# Editing an antibody Fv against spore-associated protein A

The target is spore-associated protein A from Actinomycetes: MKLMNKLGRTAASLAVVAAATTGVTVSGVGTASAGAYGCAGSEVSGSPRAFYGEGDYLNTVVAYVHTYWDGTNNCEVAVKQVFAGQSTRTAITLYTNWGEKTDSDYYSWYAGPVVVKGVGSCVWEEVDMWDDNGREIAQSFNGDKHNCG

The starting Fv, with each chain numbered sequentially: VH: DVQLQESGPSLVKPSQTLSLTCSVTGDSVDRGSWSWIRKFPGNRLEYMGYVDYDGDTFYNPSLKSRISITRDTSKNQYYLDLNSVTTEDTATYYCANLYGEYWGQGTLVTVSA VL: DIVLTQSPATLSVTPGNSVSLSCRASQSVGYKLHWYQQKSHESPRLLIKFASERDSGIPSRFSGSGSGTDFTLSINSVETEDFGMYFCQQSGTDNRTFGGGTKLEIK

Structure prediction before any mutation:
Amino acid sequence: MKLMNKLGRTAASLAVVAAATTGVTVSGVGTASAGAYGCAGSEVSGSPRAFYGEGDYLNTVVAYVHTYWDGTNNCEVAVKQVFAGQSTRTAITLYTNWGEKTDSDYYSWYAGPVVVKGVGSCVWEEVDMWDDNGREIAQSFNGDKHNCG
Amino acid sequence: DVQLQESGPSLVKPSQTLSLTCSVTGDSVDRGSWSWIRKFPGNRLEYMGYVDYDGDTFYNPSLKSRISITRDTSKNQYYLDLNSVTTEDTATYYCANLYGEYWGQGTLVTVSA
Amino acid sequence: DIVLTQSPATLSVTPGNSVSLSCRASQSVGYKLHWYQQKSHESPRLLIKFASERDSGIPSRFSGSGSGTDFTLSINSVETEDFGMYFCQQSGTDNRTFGGGTKLEIK
């Protein structure tokens, strides 16, 4: 069940974009932080991960995926790097050995959080994104399994 | 090792409810997602739906008004109920985990007057 | 719903030869395409998940490729135990539809 209010995501997206921009410029790679984007727990090593688009976006980071671990659950969000601030279709799917969870809707700043139980499994994910005309610009699947444990 | 086993009736009359049980050993039904799939005569597979570890469900739209998938974590089982069956529901019914790494042996259910 | 079209419907092969089975999706599923084998009187068996990831214990003569709408299962040097039905399944949506299958039979 998604617990995050979609209107709150729009308003929280303005604050999250500022925090994500600060996090990208200030925190650097691998700095753990207490929960964000509605995720509990701490951001894991190797987060955030860059996701690339297709076609005209082939060499463009279209989103960064942040992964959080609270001792039981993996929680992920996809923070838009293109069309940020514009309401476009944005989806994140979080996979485990046992199942998957997807968050997909029109979002201005990020998709998620998506939460799965992860004890004894690695995770991997996909980001799907569309432009402001509804044309799909990314089906960015990352099969590199991570956060195993 | 994970094992799944279907159980339930092999013969059901039209208009009745088909009820099947999947017993899971070697893993917990409160972890992951658990599916029902059926195979019709003529080798056509149909995905029926799943229940996940949160109790959330997906049902094939063609079955949505008739199907229910539930679980009992204390018995480590999950269930299929299919209401108002007709002879077109005659099939072999399988339980499986979401990606199909583990399947039950399948149970043939015949719907006949 | 996403329709998966498998071709050919039947494929006759002499053991030792290699074959390719096709699965085409009515719209892109990315890499979310899985392959199953089902022999007579057996349950389906997962071969390949996510287009190309071989399941544990599946012989290396099985391989998968493709993305988007066009997918291929290849069997290098078919063995007598490989005859049976092959199905693709997509998980690009929650309604995880199957293809109609390809029957692999001895020539």
């Amino acid at each position: 069940m998604k617990l995050m209010n979609k209107l709150g995501r729009t308003a929280a997206s303005l604050a999250v974009v500022a925090a994500a921009t600060t996090g990208v410029t200030v925190s650097g790679v691998g700095t753990a932080s207490a929960g964000a984007y509605g995720c509990a727990g701490s951001e894991v090593s190797g987060s955030p991960r860059a996701f690339y688009g297709e076609g005209d976006y082939l060499n463009t980071v279209v989103a960064y995926v942040h992964t959080y671990w609270d001792g039981t659950n993996n929680c992920e969000v996809a923070v838009k790097q293109v069309f940020a601030g514009q309401s476009t279709r944005t989806a994140i799917t979080l996979y485990t050995n046992w199942g998957e969870k997807t968050d997909s809707d029109y979002y201005s700043w990020y998709a998620g959080p998506v939460v799965v139980k992860g004890v004894g499994s690695c995770v991997w994910e996909e980001v799907d994104m569309w432009d402001d005309n509804g044309r799909e610009i990314a089906q960015s699947f990352n099969g590199d399994k991570h956060n195993c444990g | 090792d994970v094992q799944l086993q279907e159980s339930g009736p092999s013969l059901v009359k039209p208009s009745q409810t088909l009820s099947l049980t999947c017993s899971v050993t070697g893993d917990s039904v409160d972890r992951g997602s658990w599916s029902w799939i059926r195979k019709f005569p003529g080798n056509r597979l149909e995905y029926m739906g799943y229940v996940d570890y949160d109790g959330d469900t997906f049902y094939n739209p063609s079955l949505k008004s008739r199907i229910s998938i539930t679980r009992d974590t204390s018995k480590n089982q999950y269930y299929l109920d299919l209401n108002s069956v007709t002879t077109e529901d005659t099939a072999t019914y399988y339980c499986a985990n979401l990606y199909g790494e583990y399947w039950g042996q399948g149970t043939l259910v015949t719907v006949s007057a | 719903d996403i329709v998966l079209t498998q071709s050919p419907a039947t494929l006759s092969v002499t053991p030792g030869n290699s074959v390719s089975l096709s699965c085409r999706a009515s719209q892109s599923v990315g890499y979310k395409l899985h392959w199953y084998q089902q022999k007579s009187h057996e349950s389906p068996r997962l071969l390949i998940k996510f287009a190309s990831e071989r399941d544990s214990g599946i012989p290396s003569r099985f391989s998968g490729s493709g993305s988007g709408t066009d997918f291929t299962l290849s069997i290098n040097s078919v063995e007598t135990e490989d005859f049976g039905m092959y199905f693709c399944q997509q998980s690009g949506t929650d309604n995880r539809t199957f293809g109609g299958g390809t029957k692999l039979e001895i020539k």

All structures and binding changes described here are computational predictions, not laboratory measurements.

## 1. Heavy L98H/Y99F

With heavy L98H/Y99F in CDR-H3, computed binding goes up from the starting design. Heavy His98 rests against target Gly99 and Glu100 as leucine did, but adds a hydrogen bond to Glu100. Heavy Phe99 gives up tyrosine's bond to that glutamate and lies against target Tyr95, Asn97, Trp98 and Gly99. The pair seems to preserve a polar partner for the acid while adding aromatic packing. Both edits are kept.

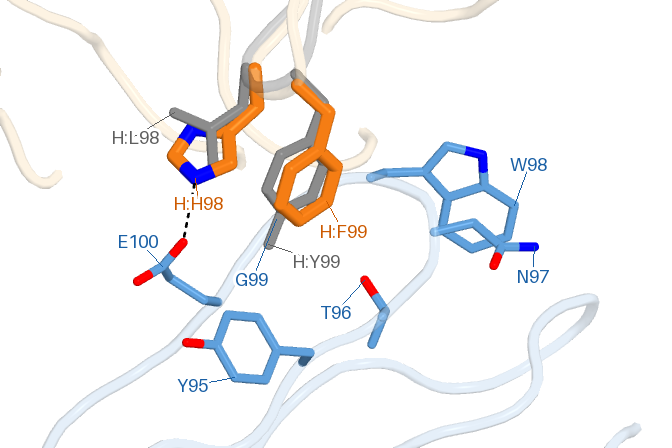
Heavy L98H/Y99F beside target Tyr95, Trp98 and Glu100, with old side chains gray, new ones orange and target residues blue. Each close-up shows one of several predicted models, with close polar atoms joined by dashes; the text counts only contacts that most of the models share.

## 2. Heavy D56E, light G30T

Combining heavy D56E with light G30T lowers computed binding relative to the best design so far. Heavy Glu56 retains the salt bridge to target Lys101. Light Thr30 presses against target Gln139, which glycine only grazed, but light Ser28 loses its hydrogen bond there, perhaps through crowding.

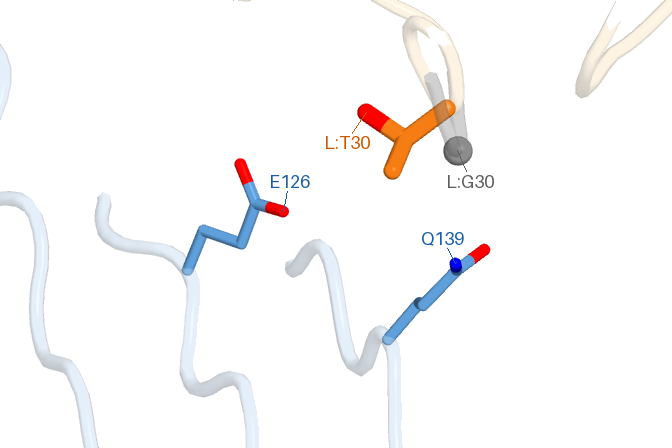
Light G30T near target Glu126 and Gln139.

## 3. Heavy S33G, light S28G

The variant with heavy S33G and light S28G is predicted to bind more weakly. Heavy Gly33 keeps the backbone hydrogen bond with target Trp98, whereas light Gly28 loses serine's bond to target Gln139. Both glycines may also loosen their CDR loops.

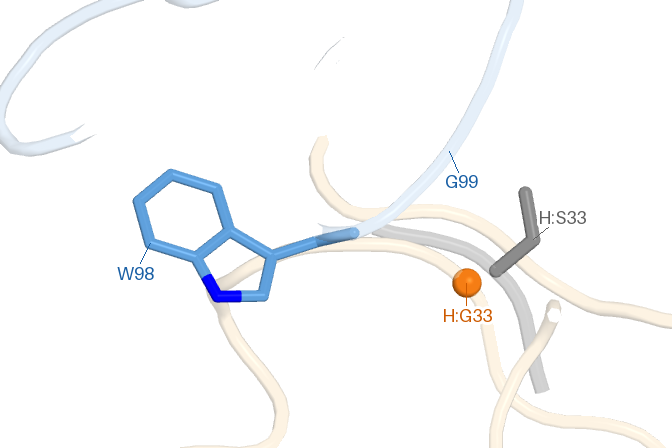
Heavy S33G beside target Trp98 and Gly99.

## 4. Heavy H98F

Heavy H98F sends computed binding sharply down. Phenylalanine still covers target Gly99 and Glu100 but cannot make histidine's hydrogen bond to the acid, which also loses its salt bridge with light Arg96. A purely nonpolar ring probably leaves this carboxylate short of partners.

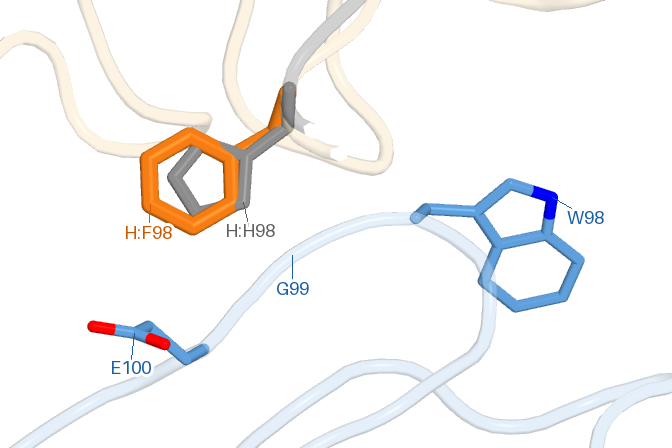
Heavy H98F with target Trp98, Gly99 and Glu100.

## 5. Heavy D54E

Computed binding falls with heavy D54E in CDR-H2. The salt bridge to target Lys101 survives, and heavy Asp30 gains one to target Lys117, but heavy Tyr53 loses its hydrogen bond to the Lys117 backbone. The extra methylene may shift the loop even though charge is conserved.

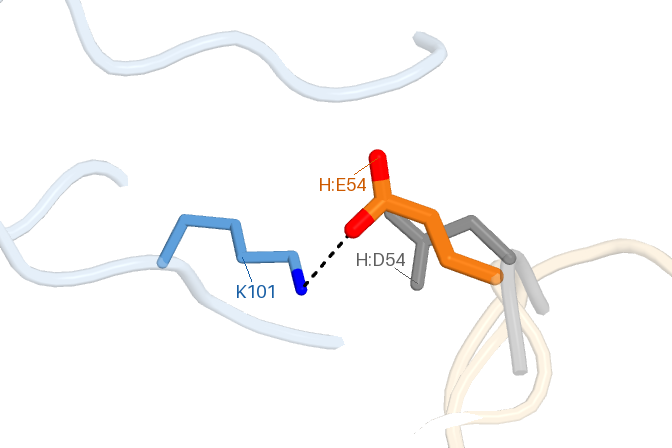
Heavy D54E next to target Lys101.

## 6. Light K32R/G92Y

Light K32R/G92Y is predicted to bind more tightly. In CDR-L1, lysine formed a salt bridge only with target Glu126; light Arg32 pairs with target Glu100, Glu126 and Asp128 and hydrogen bonds to Thr93 and Tyr95. Its broad guanidinium group plausibly suits this acidic cluster.

In CDR-L3, where glycine made no lasting contact, light Tyr92 lies against target Asp128 and Gln139 and hydrogen bonds to Glu136 and Gln139. Both edits are carried forward.

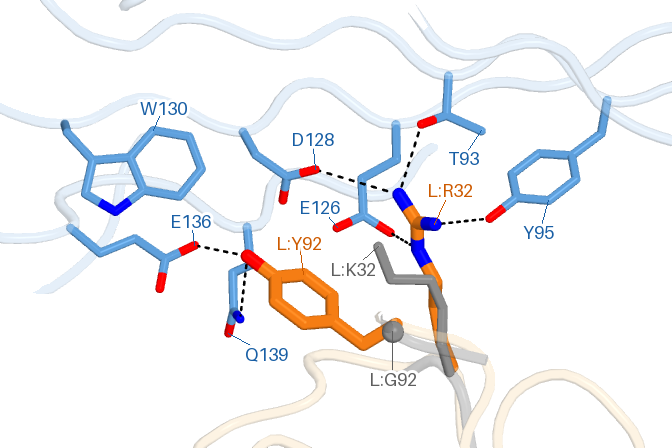
Light K32R/G92Y among target Thr93, Tyr95, Glu126, Asp128, Glu136 and Gln139.

## 7. Heavy D54E, light Y92G

Pairing heavy D54E with light Y92G lowers computed binding greatly. The tyrosine's contacts vanish, as do the backbone hydrogen bonds from light Ser28 and Gly30 to target Gln139. Heavy Glu54 still pairs with target Lys101, but heavy Asp56 no longer does. Since D54E alone cost less on an earlier design, light Tyr92 probably matters.

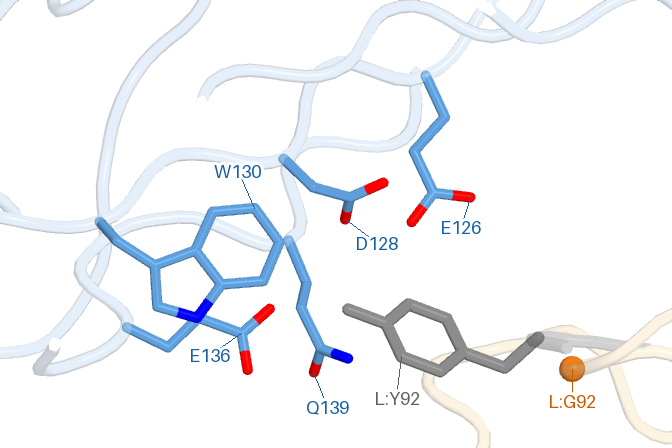
Light Y92G near target Asp128, Glu136 and Gln139.

## 8. Heavy S33M, light F50Y

With heavy S33M and light F50Y, the Fv is predicted to bind much more weakly. Light Tyr50 keeps contact with target Phe141 but loses Tyr95 and Trp124. Heavy Met33 adds packing against target Gly99 and Glu100, while light Arg96 loses its salt bridge to that glutamate. Methionine's bulk, a hydroxyl in an aromatic patch, or both could be responsible.

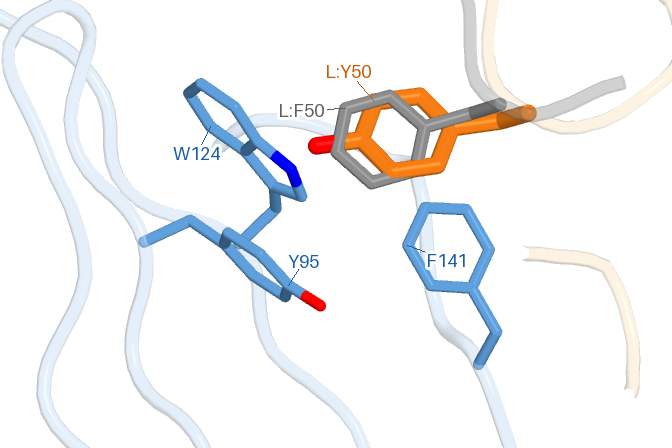
Light F50Y facing target Tyr95, Trp124 and Phe141.

## 9. Heavy G32N, light E53L

Computed binding drops steeply with heavy G32N and light E53L. Neither new side chain does more than graze the target: heavy Asn32 at Asn97 and Trp98, light Leu53 at Gly143. Heavy Tyr53 gains contacts, but heavy Phe99 leaves target Trp98 and light Arg32 loses its bridge to target Asp128, suggesting an indirect cost.

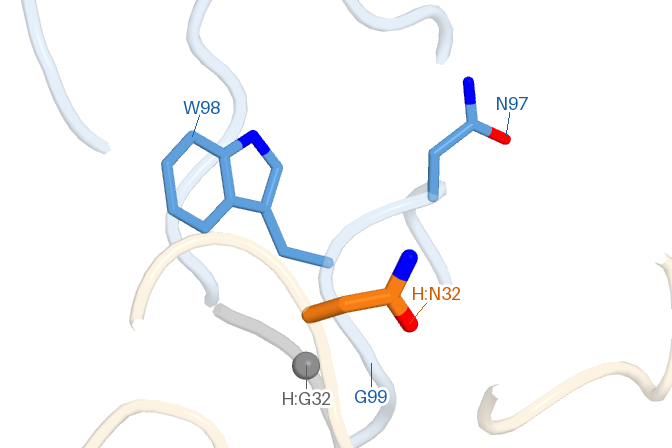
Heavy G32N beside target Asn97, Trp98 and Gly99.

## 10. Heavy F99Y, light R32K

Two reversions, heavy F99Y and light R32K, bring computed binding far down. Heavy Tyr99 actually adds contact with target Trp124 and hydrogen bonds to the target backbone at Thr96 and Gly99. Light Lys32, however, bridges only to target Glu126, and light Arg96 loses target Glu100. The thinner charge network is a plausible cause, though the edits are not tested separately.

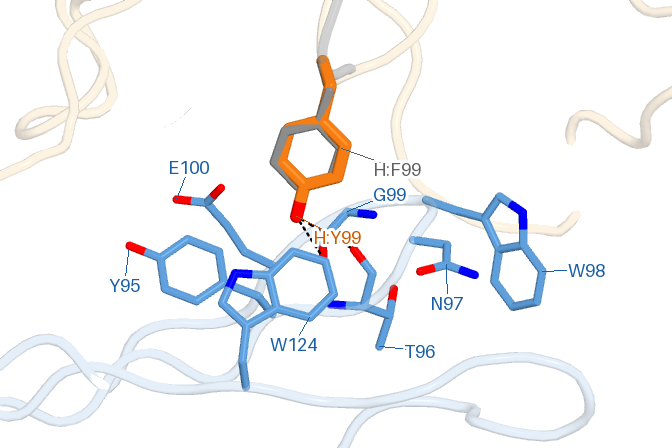
Heavy F99Y with target Tyr95, Thr96, Gly99 and Trp124.

## 11. Heavy S33A

The single edit heavy S33A gives a variant predicted to bind far more weakly. The backbone hydrogen bond to target Trp98 remains, yet heavy His98, heavy Phe99 and light Phe50 lose their packing against target Gly99, Trp98 and Trp124, respectively. Serine's hydroxyl may help organize the surrounding loops.

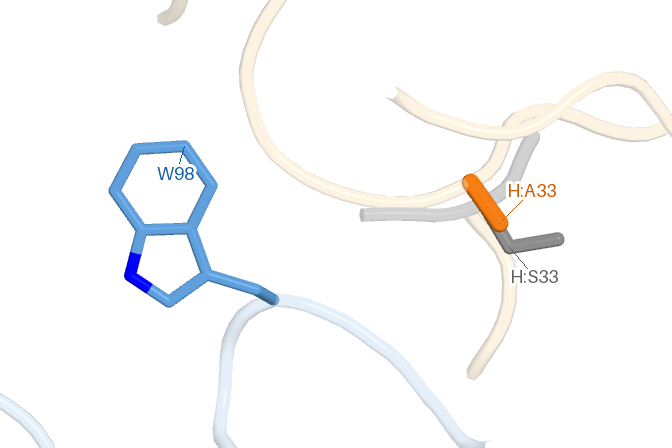
Heavy S33A next to target Trp98.

## 12. Heavy G32A, light S28D

Heavy G32A with light S28D causes a large fall in computed binding. Light Asp28 still hydrogen bonds to target Gln139, but the backbone bonds from light positions 28 and 30 disappear, and its charge sits near target Glu136, which probably repels it. Heavy Ala32 hardly meets the target, though CDR-H3 loses some packing.

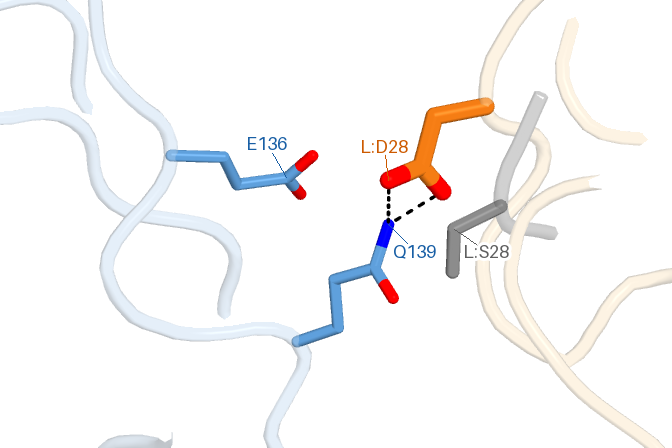
Light S28D near target Glu136 and Gln139.

## 13. Heavy F99E, light G30L

For heavy F99E with light G30L, computed binding goes down sharply. The complex cannot be modelled reliably, so there are no new contacts to interpret. Glutamate would be expected to fit poorly where phenylalanine lay against target Tyr95 and Trp98, and leucine might crowd target Gln139.

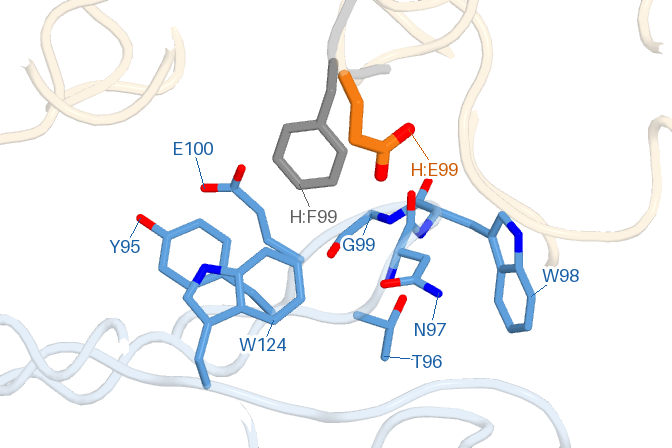
Heavy F99E, laid onto the earlier design's pose, near target Tyr95, Trp98 and Glu100.

## 14. Heavy D54E, light Y92A

The combination of heavy D54E and light Y92A is predicted to bind much more weakly. Its placement on the target is also uncertain. Alanine, like glycine, presumably cannot replace tyrosine's reach toward target Glu136 and Gln139, and D54E was already unfavorable alone.

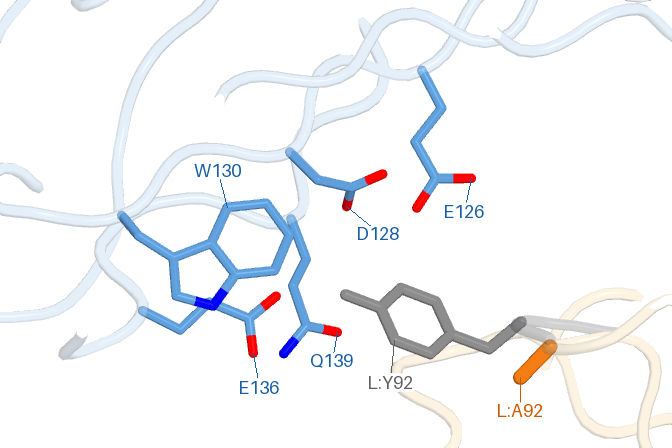
Light Y92A with target Asp128, Glu136 and Gln139.

## 15. Heavy F58H

Heavy F58H in CDR-H2 raises computed binding. Neither ring makes lasting contact with the target. Elsewhere, heavy Asp30 gains a backbone hydrogen bond to target Lys117, and heavy Tyr53 and Asp54 settle against target Val116 and Lys101. Meanwhile heavy Phe99 loses some packing and light Arg32 its bridge to target Glu100. These mixed changes do not clearly explain the gain. The edit is kept.

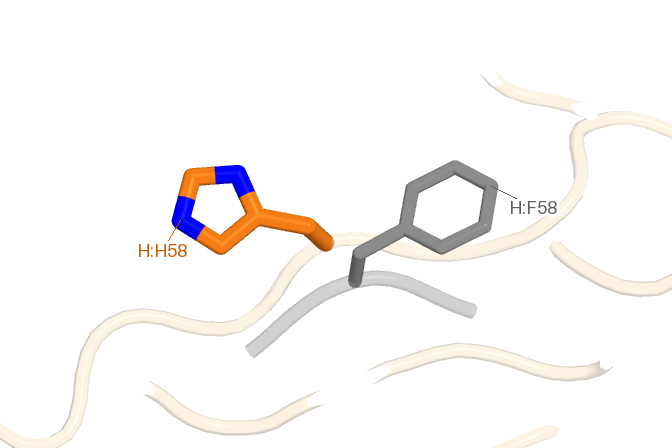
Heavy F58H, with no target residue close enough to draw.

## 16. Heavy G32D, light V29N

Against the best design so far, heavy G32D with light V29N lowers computed binding. Both positions still only skim the target. Heavy Asp30 and Asp54 lose their newly gained contacts, and heavy Tyr53 trades a bond to the target backbone at Val115 for one at Lys117. Altered loop shape may be the cause.

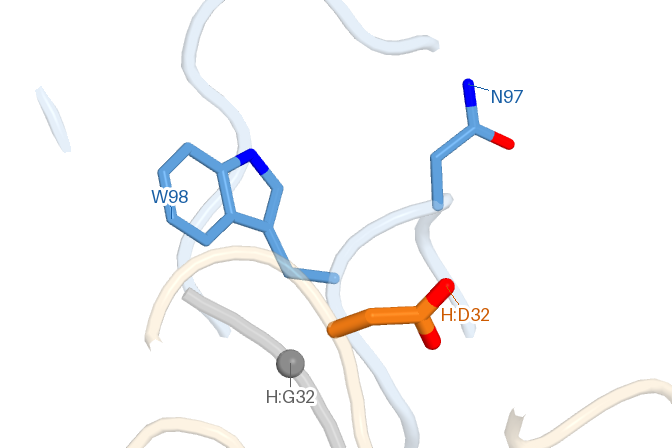
Heavy G32D beside target Asn97 and Trp98.

## 17. Heavy D30E, light F50E

With heavy D30E and light F50E, the variant is predicted to bind far more weakly. Heavy Glu30 loses the backbone hydrogen bond to target Lys117. Light Glu50 retains target Phe141 but not Tyr95 or Trp124, and light Glu53 loses its salt bridge to target Lys145. As with F50Y, added polarity may suit this patch poorly, though neither edit is tested alone.

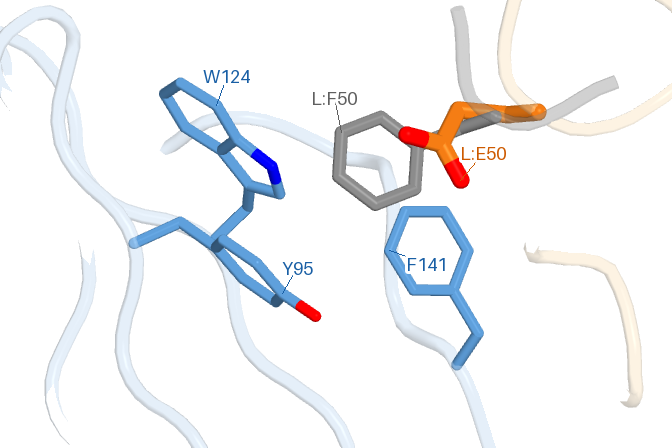
Light F50E facing target Tyr95, Trp124 and Phe141.

## What the target wants from a binder

The best design overall is variant 15, which carries heavy F58H/L98H/Y99F and light K32R/G92Y. It is predicted to bind much more tightly than the start, with a confidently modelled interface.

Its sequence: VH: DVQLQESGPSLVKPSQTLSLTCSVTGDSVDRGSWSWIRKFPGNRLEYMGYVDYDGDTHYNPSLKSRISITRDTSKNQYYLDLNSVTTEDTATYYCANHFGEYWGQGTLVTVSA VL: DIVLTQSPATLSVTPGNSVSLSCRASQSVGYRLHWYQQKSHESPRLLIKFASERDSGIPSRFSGSGSGTDFTLSINSVETEDFGMYFCQQSYTDNRTFGGGTKLEIK

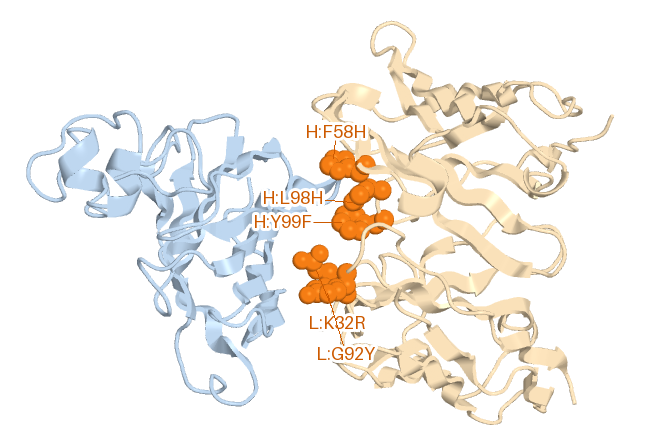
The final complex, with the target pale blue, the binder pale orange and side chains that differ from the start as orange spheres.

The predictions favor positive charges and hydrogen bond donors opposite the target's acids: heavy His98 and light Arg96 at Glu100, light Arg32 at Glu126 and Asp128, and light Tyr92 at Glu136. Light Ser28 and the light Gly30 backbone hold nearby target Gln139. Over the aromatic patch of target Tyr95, Trp124 and Phe141, the favored side chain is phenylalanine, at both heavy 99 and light 50.

Around target Lys101, the modelled interface uses short acids at heavy 52, 54 and 56, with heavy Tyr53 packed alongside. Heavy Ser33 and His58 appear to help indirectly.

The predictions discourage a nonpolar ring at heavy 98, a longer acid at heavy 54 and alanine at heavy 33. With less certainty, because the edits came in pairs, they also argue against shrinking light Tyr92, placing an acid near target Glu136, adding polarity at light 50 and replacing the glycines at heavy 32 and light 30.